The binder covers a patch of helical surface on a hemerythrin-like domain-containing protein from Burkholderiales. Valines, a methionine and a tryptophan give the patch its nonpolar side, while glutamates, glutamines, serines, a histidine and a lysine supply polar groups.

Target sequence: MMTLSWSDSLTLGVPVLDRMHREFVQRLARVQDADNEHLEPAWRALVEHAAEVFGAEDEWMQATGHAGAASHRSKHHVVLEVMREGLLQAGEGRLLQVREMARQLGSWFVHHVQTLDAALALHLRNTGVDQADSARQVTSSHGPPERILQPVP

Starting minibinder, 70 residues long: MSYKEVLEKLRKAMKKHLNKEDFKRFAEVVESLIKGIGNPRINLYYLMFVVEKKGDKKSKKLFKQLIKLD

Backbone model:
Amino acid sequence: MMTLSWSDSLTLGVPVLDRMHREFVQRLARVQDADNEHLEPAWRALVEHAAEVFGAEDEWMQATGHAGAASHRSKHHVVLEVMREGLLQAGEGRLLQVREMARQLGSWFVHHVQTLDAALALHLRNTGVDQADSARQVTSSHGPPERILQPVP
Amino acid sequence: MSYKEVLEKLRKAMKKHLNKEDFKRFAEVVESLIKGIGNPRINLYYLMFVVEKKGDKKSKKLFKQLIKLD
């Protein structure tokens, strides 16, 4: 897979997840398209975004009691550690290794979204948090979706 | 030794070098590689970095052996 692009198969129907995942795909595409001079800053931007996405998902899973939270968070930790090491390698000029990591990361991301994030999206809908998140976005972009008090049961 | 046997030995060798939480995660990645679950290259990168940072000479030798079998 040379370049990951967005497709409807990655859409989970939870707006905040879809926006963060779309930005992940866009930043990964910038890494895959970058020449050698621009690879390190593109990779850094991807790592920073990944930390935000995984952090937000981890917080939401914990706040809502998602049964898969521990296993899902462990997968985030593994891949983020690899990505941060890739940033060190980019700074050392090991660009071919970073490009191979980027190829593997694309394959990993598609599978992760379609399995673990899909389960998270279903969980958020079942708890009503995806509706509360849409209403709450004006007040916080990275905190757990707050359960805005429903007006009536 | 087989790929699986080297992975099992690597897991055992690393137990004393990792705290409880880090070892649990390391062991999960080892099991994923044994079972063919997930992305094997990402998982091998993770094991490599943990062994480089925390492993002793035995663990590093086992990881080199693992790569020769991969």

All structures and binding effects here are computed, and would need experiments to confirm them.

From the binder's second helix, Arg25, Glu28 and Val29 meet the target around Ser74, His77 and Val78. The binder's loop residue Asn39 reaches Gln104 and Trp108. Its third helix lays Arg41, Ile42, Tyr45, Tyr46 and Phe49 across the target around Val82, Met101 and Gln104, with Lys53 pairing with the target's Glu81 and Glu85. Each round tries swaps on the working design, the best one so far.

## Round 1: E28S, R41V, Y45R

For predicted binding, E28S, R41V and Y45R together are strongly detrimental. The binder shifts to a different pose. Its position 28 loses a hydrogen bond to target Ser74, and position 41 leaves Gln104 for the target's Leu12, Ala118, Ala121 and Leu122. Position 45 abandons target Val82 and Met101 for Leu122, near the like-charged Arg125. No single swap can take the blame.

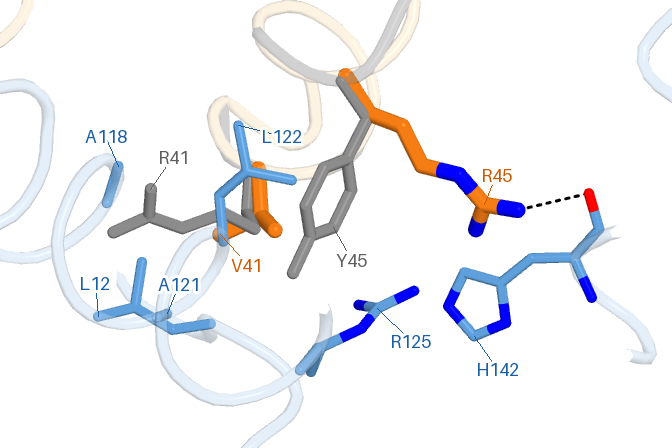
Y45R and R41V near target Leu12, Ala118, Leu122 and Arg125, with the old binder laid onto the new pose, old side chains gray, new ones orange and target residues blue. In every panel, a dashed line is a polar contact in that particular model; only those that persist from model to model count as bonds in the text.

## Round 2: Y45T

Y45T on the binder sends predicted binding far below the working design's. The tyrosine rests against target Val82 and Met101, and with threonine the binder cannot be placed reliably. The short, branched side chain probably cannot cover that nonpolar surface.

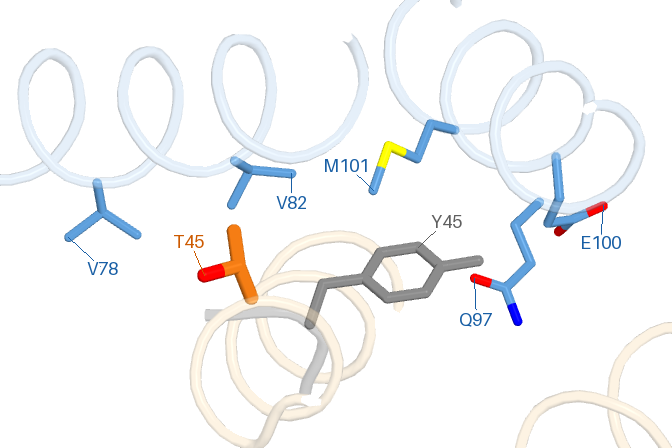
Y45T beside target Val78, Val82, Glu100 and Met101.

## Round 3: R41M, N43D, Y46D

Here the swaps are R41M, N43D and Y46D, and modelled binding is greatly diminished. In the working design, these third-helix positions respectively touch target Gln104, graze Val78, and lie against Val78 and Glu81. The variant has no dependable pose. Replacing a ring with an acid beside Glu81 is a plausible cause, though untested alone.

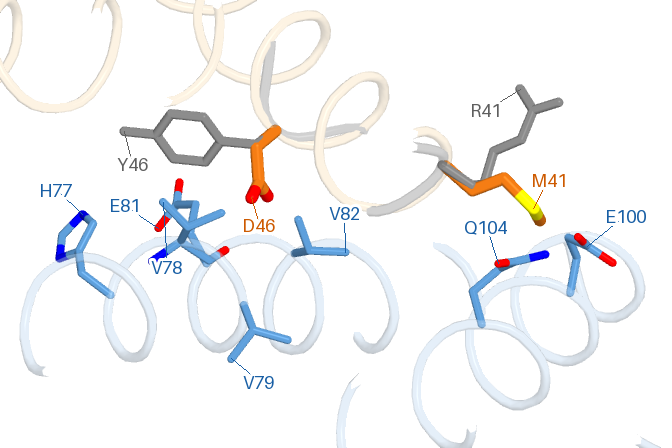
Y46D and R41M laid onto the earlier pose, near target Val78, Glu81 and Gln104.

## Round 4: R25M

R25M is predicted to be highly detrimental to binding. On the binder's second helix, Arg25 leans on target His77 and Val78 and hydrogen-bonds to the histidine. Methionine touches both, plus Ser74, but cannot keep that bond, which may contribute to the drop.

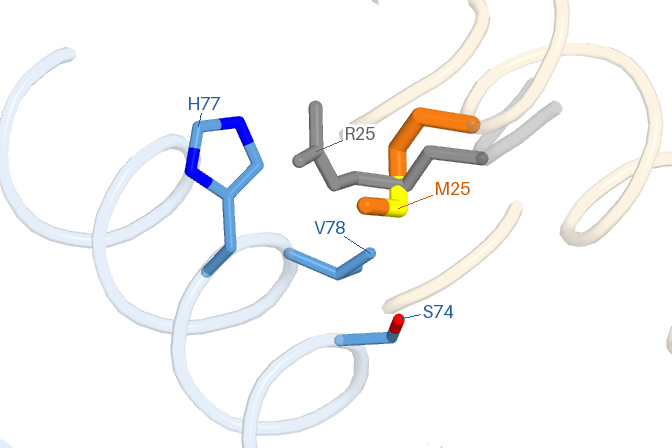
R25M beside target Ser74, His77 and Val78.

## Round 5: R25K, N43D, Y45W

With R25K, N43D and Y45W, computed binding is about level with the working design. Binder Lys25 still touches target His77 but loses the hydrogen bond and the Val78 contact, while position 43 continues to skim Val78. Binder Trp45 keeps Val82 and Met101 and adds Glu100 and Gln104. Elsewhere, binder Ser32 gains a hydrogen bond to target Lys75, and binder Tyr46 reaches His77. Gains and losses may cancel, and the swaps are not kept.

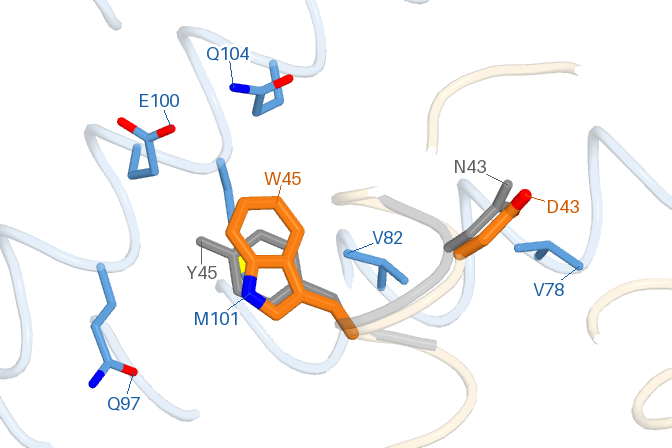
Y45W and N43D with target Val78, Val82, Glu100, Met101 and Gln104.

## Round 6: R25Q

This round examines R25Q, which diminishes predicted binding. Glutamine stays against target His77 and Val78, but its hydrogen bond goes to Ser74 instead of His77. Together with the methionine result, this suggests that arginine's bond to His77 is useful in the starting design.

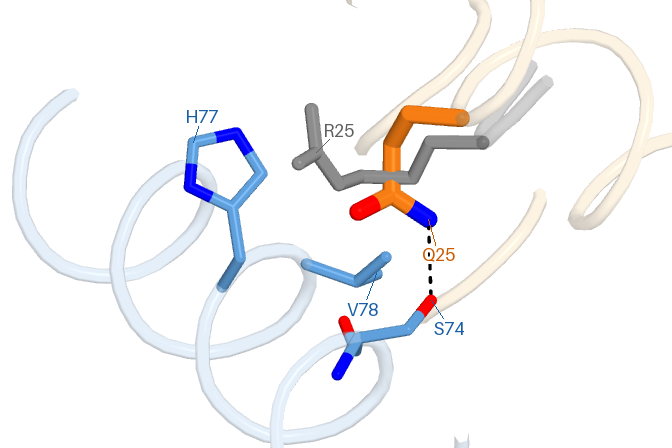
R25Q beside target Ser74, His77 and Val78.

## Round 7: R25K, I42F, K53E

For modelled binding, the combination of R25K, I42F and K53E is severely detrimental, and no trustworthy pose emerges. Besides altering the His77 contact, it enlarges binder Ile42, which nestles among target Val82, Gln104 and Trp108, and reverses the charge facing Glu81 and Glu85. Crowding and repulsion could both contribute.

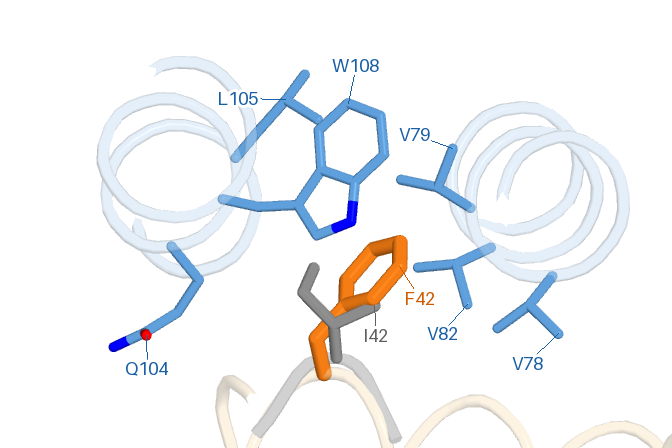
I42F laid onto the earlier pose, among target Val82, Gln104, Leu105 and Trp108.

## Round 8: F49K

F49K takes expected binding sharply down from the working design. Binder Phe49 spans target Val82, Glu85, Gln89 and Met101, whereas lysine keeps only Glu85, forming a salt bridge. Binder Tyr45 also picks up Glu85, but the binder's Lys53 loses its bridge there and its Ile42 leaves Val82. The new charge pair seems a poor substitute for nonpolar coverage.

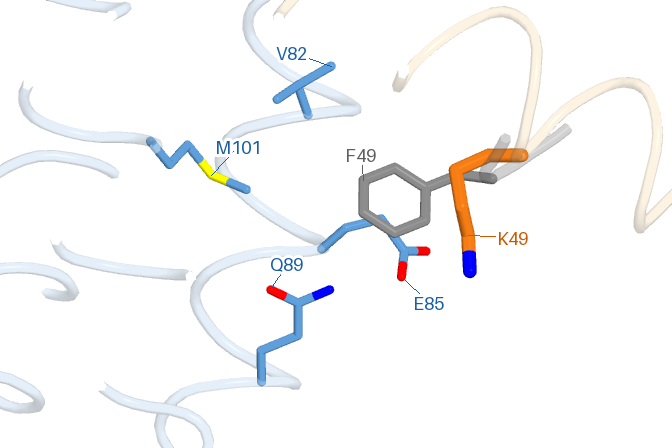
F49K with target Val82, Glu85, Gln89 and Met101.

## Round 9: F49N

Here F49N is tested, and predicted binding is much diminished. Asparagine touches only target Glu85, giving up the ring's contacts with Val82, Gln89 and Met101. As with lysine, the likely trouble is a polar side chain leaving nonpolar surface uncovered.

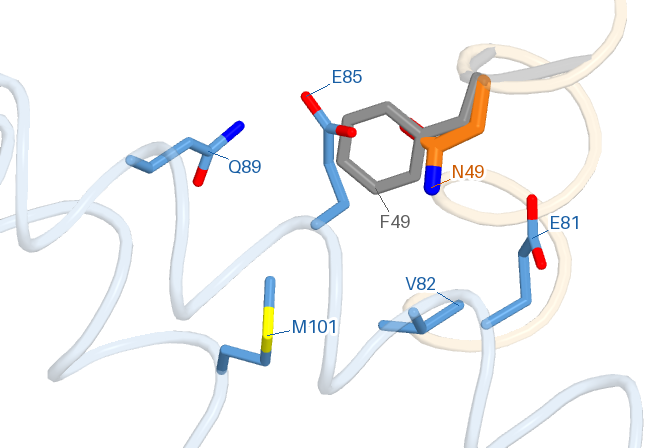
F49N with target Val82, Glu85, Gln89 and Met101.

## Round 10: Y45F

Y45F is computed to be very detrimental to binding. Phenylalanine retains the ring that meets target Val82 and Met101, yet the binder no longer has a reliable placement. The contacts do not explain this, since the missing hydroxyl has no modelled hydrogen bond to the target.

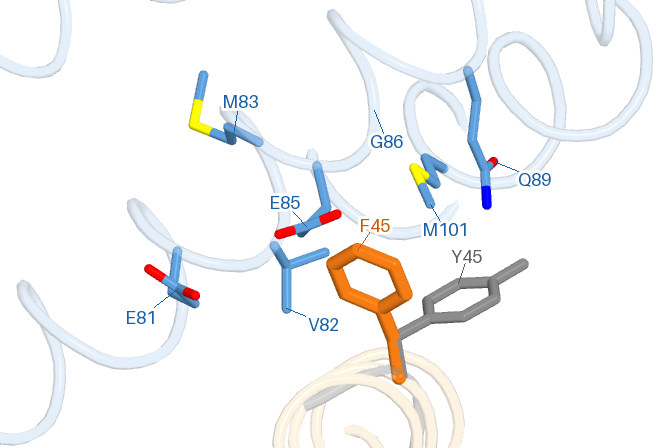
Y45F laid onto the earlier pose, near target Val82, Glu85 and Met101.

## Round 11: S32D

S32D lifts predicted binding above the working design's. Ser32, on the binder's second helix, has no lasting contact with the target, while aspartate forms a salt bridge with target Lys75. The gain probably comes from matching that positive charge at a previously idle position. This variant becomes the working design.

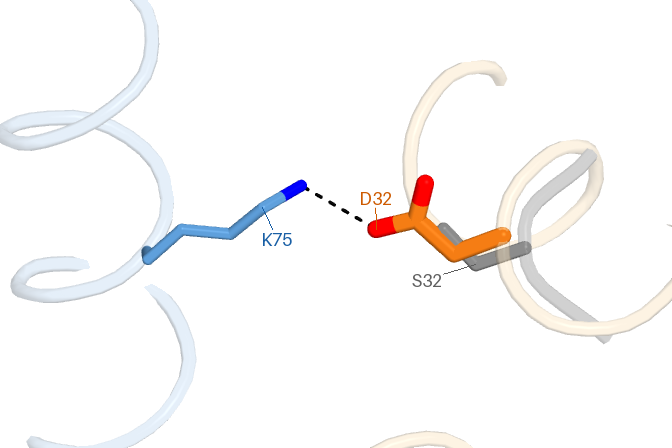
S32D beside target Lys75.

## Round 12: R25L, Y46P, K53D

Next come R25L, Y46P and K53D, which greatly diminish computed binding. The old side chains engage the target's His77, Val78, Glu81, Val82 and Glu85, and the variant finds no convincing pose. Proline may distort the third helix as well as removing a ring, and binder Asp53 may repel Glu85, but the effects cannot be separated.

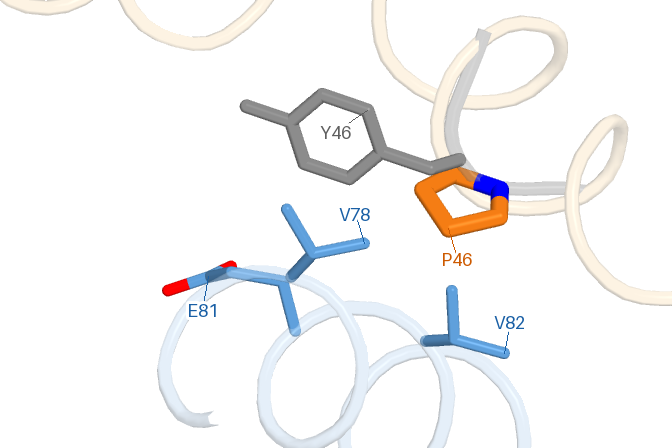
Y46P laid onto the earlier pose, near target Val78, Glu81 and Val82.

## Round 13: K24A, R25I, Y45W

For predicted binding, K24A, R25I and Y45W together are beneficial. Binder position 24 has no persistent target contact before or after. Binder Ile25 touches His77, without arginine's hydrogen bond or Val78 contact. The larger ring at 45 again extends from target Val82 and Met101 to Glu100 and Gln104.

Other contacts adjust too. Binder Glu28 gains a hydrogen bond to target Ser71 and a salt bridge to Lys75, and binder Arg41 pairs with Glu100. Meanwhile, the binder's Ile42 and Phe49 lose Val82 and Gln89, respectively. Tryptophan is a tempting explanation, but it is never tested alone and also appears in the level result of round 5. All three swaps join S32D in the working design.

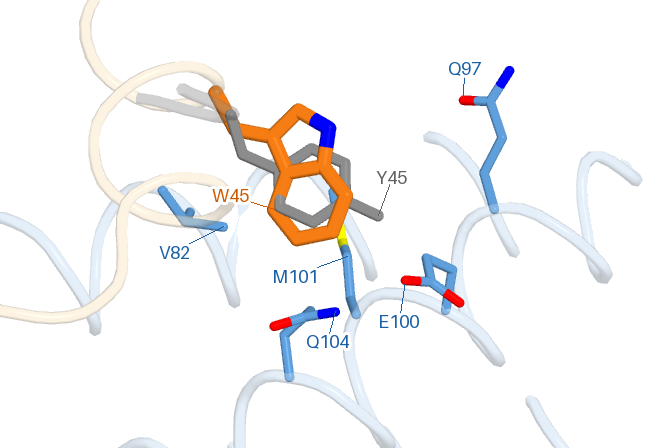
Y45W with target Val82, Glu100, Met101 and Gln104.

## Round 14: N39L, I42T, W45I

With N39L, I42T and W45I, modelled binding falls far below the working design's, and the pose becomes uncertain. Leucine's side chain cannot reproduce binder Asn39's hydrogen bonds to target Gln104. Threonine offers less nonpolar surface to Trp108, and isoleucine lacks tryptophan's reach across Val82, Glu100, Met101 and Gln104. Any of these losses could matter.

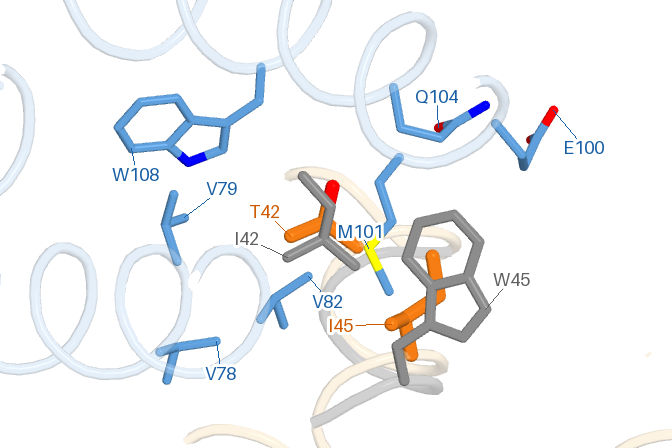
I42T and W45I near target Val82, Met101, Gln104 and Trp108.

## Round 15: R41L

Here R41L is examined, and predicted binding is essentially unaffected. Leucine stays against target Gln104 but loses arginine's salt bridge to Glu100, suggesting that this bridge adds little. The working design keeps arginine.

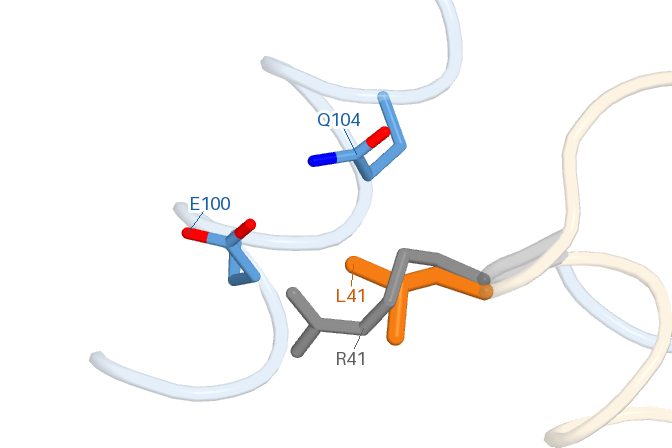
R41L beside target Glu100 and Gln104.

## Round 16: R41D

For computed binding, R41D is roughly neutral. Aspartate replaces the salt bridge with a like charge near target Glu100, while keeping contact with Gln104 and adding a hydrogen bond to it. That bond may offset the repulsion, or the position may simply be tolerant, as leucine suggests. Arginine stays.

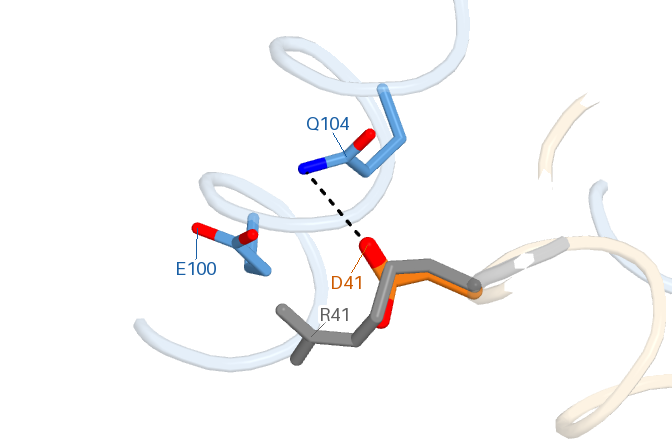
R41D beside target Glu100 and Gln104.

## Round 17: F49M

F49M leaves expected binding about flat against the working design. Methionine holds on to target Val82 and Glu85 and trades Met101 for Glu81, while binder Lys53 loses its bridge to Glu85. Unlike the lysine and asparagine tried on the starting design, methionine is nonpolar and still covers Val82, which may be why it is tolerated. Phenylalanine is retained.

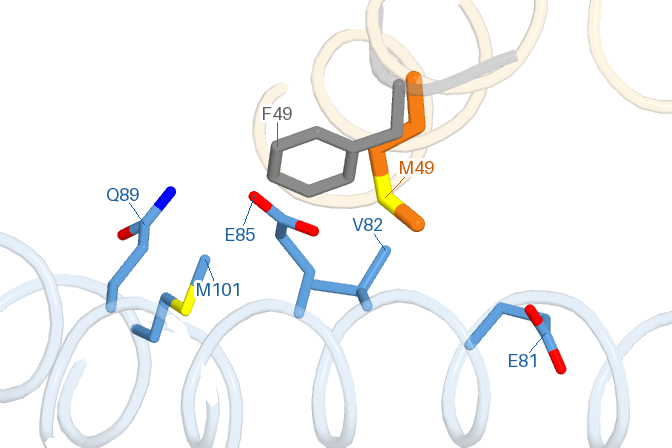
F49M with target Glu81, Val82, Glu85 and Met101.

## What the target wants

The best design overall comes from round 13 and carries K24A, R25I, S32D and Y45W. Its predicted binding is far better than the starting design's, and its interface is modelled with confidence.

Final sequence: MSYKEVLEKLRKAMKKHLNKEDFAIFAEVVEDLIKGIGNPRINLWYLMFVVEKKGDKKSKKLFKQLIKLD

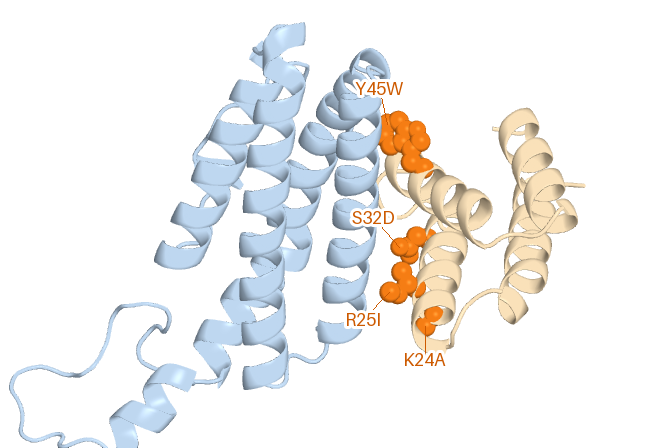
The whole final complex, with the target pale blue, the binder pale orange and the side chains that differ from the start as orange spheres.

The predictions favor a binder whose third helix covers the target around Val82 and Met101 with large side chains. Position 45 does best with tryptophan or tyrosine, and position 49 with nonpolar phenylalanine or methionine. The binder's Asn39, Ile42 and Tyr46 complete this face and look worth keeping, although they are only ever changed alongside other residues.

On the second helix, the predictions favor aspartate at 32 opposite target Lys75, with binder Glu28 making polar contacts nearby and Val29 covering target Val78. Position 25 depends on context: arginine beats methionine and glutamine in single swaps, yet isoleucine serves in the best design. Position 41 accepts positive, nonpolar or negative side chains, so a visible salt bridge is not always a valuable one.

The changes to avoid, by these predictions, are polar side chains at 49 and smaller ones at 45, even one as similar to tyrosine as phenylalanine. More tentatively, because the evidence comes from combined swaps, they argue against proline in the third helix and against acids at 46 or 53, facing the target's Glu81 and Glu85.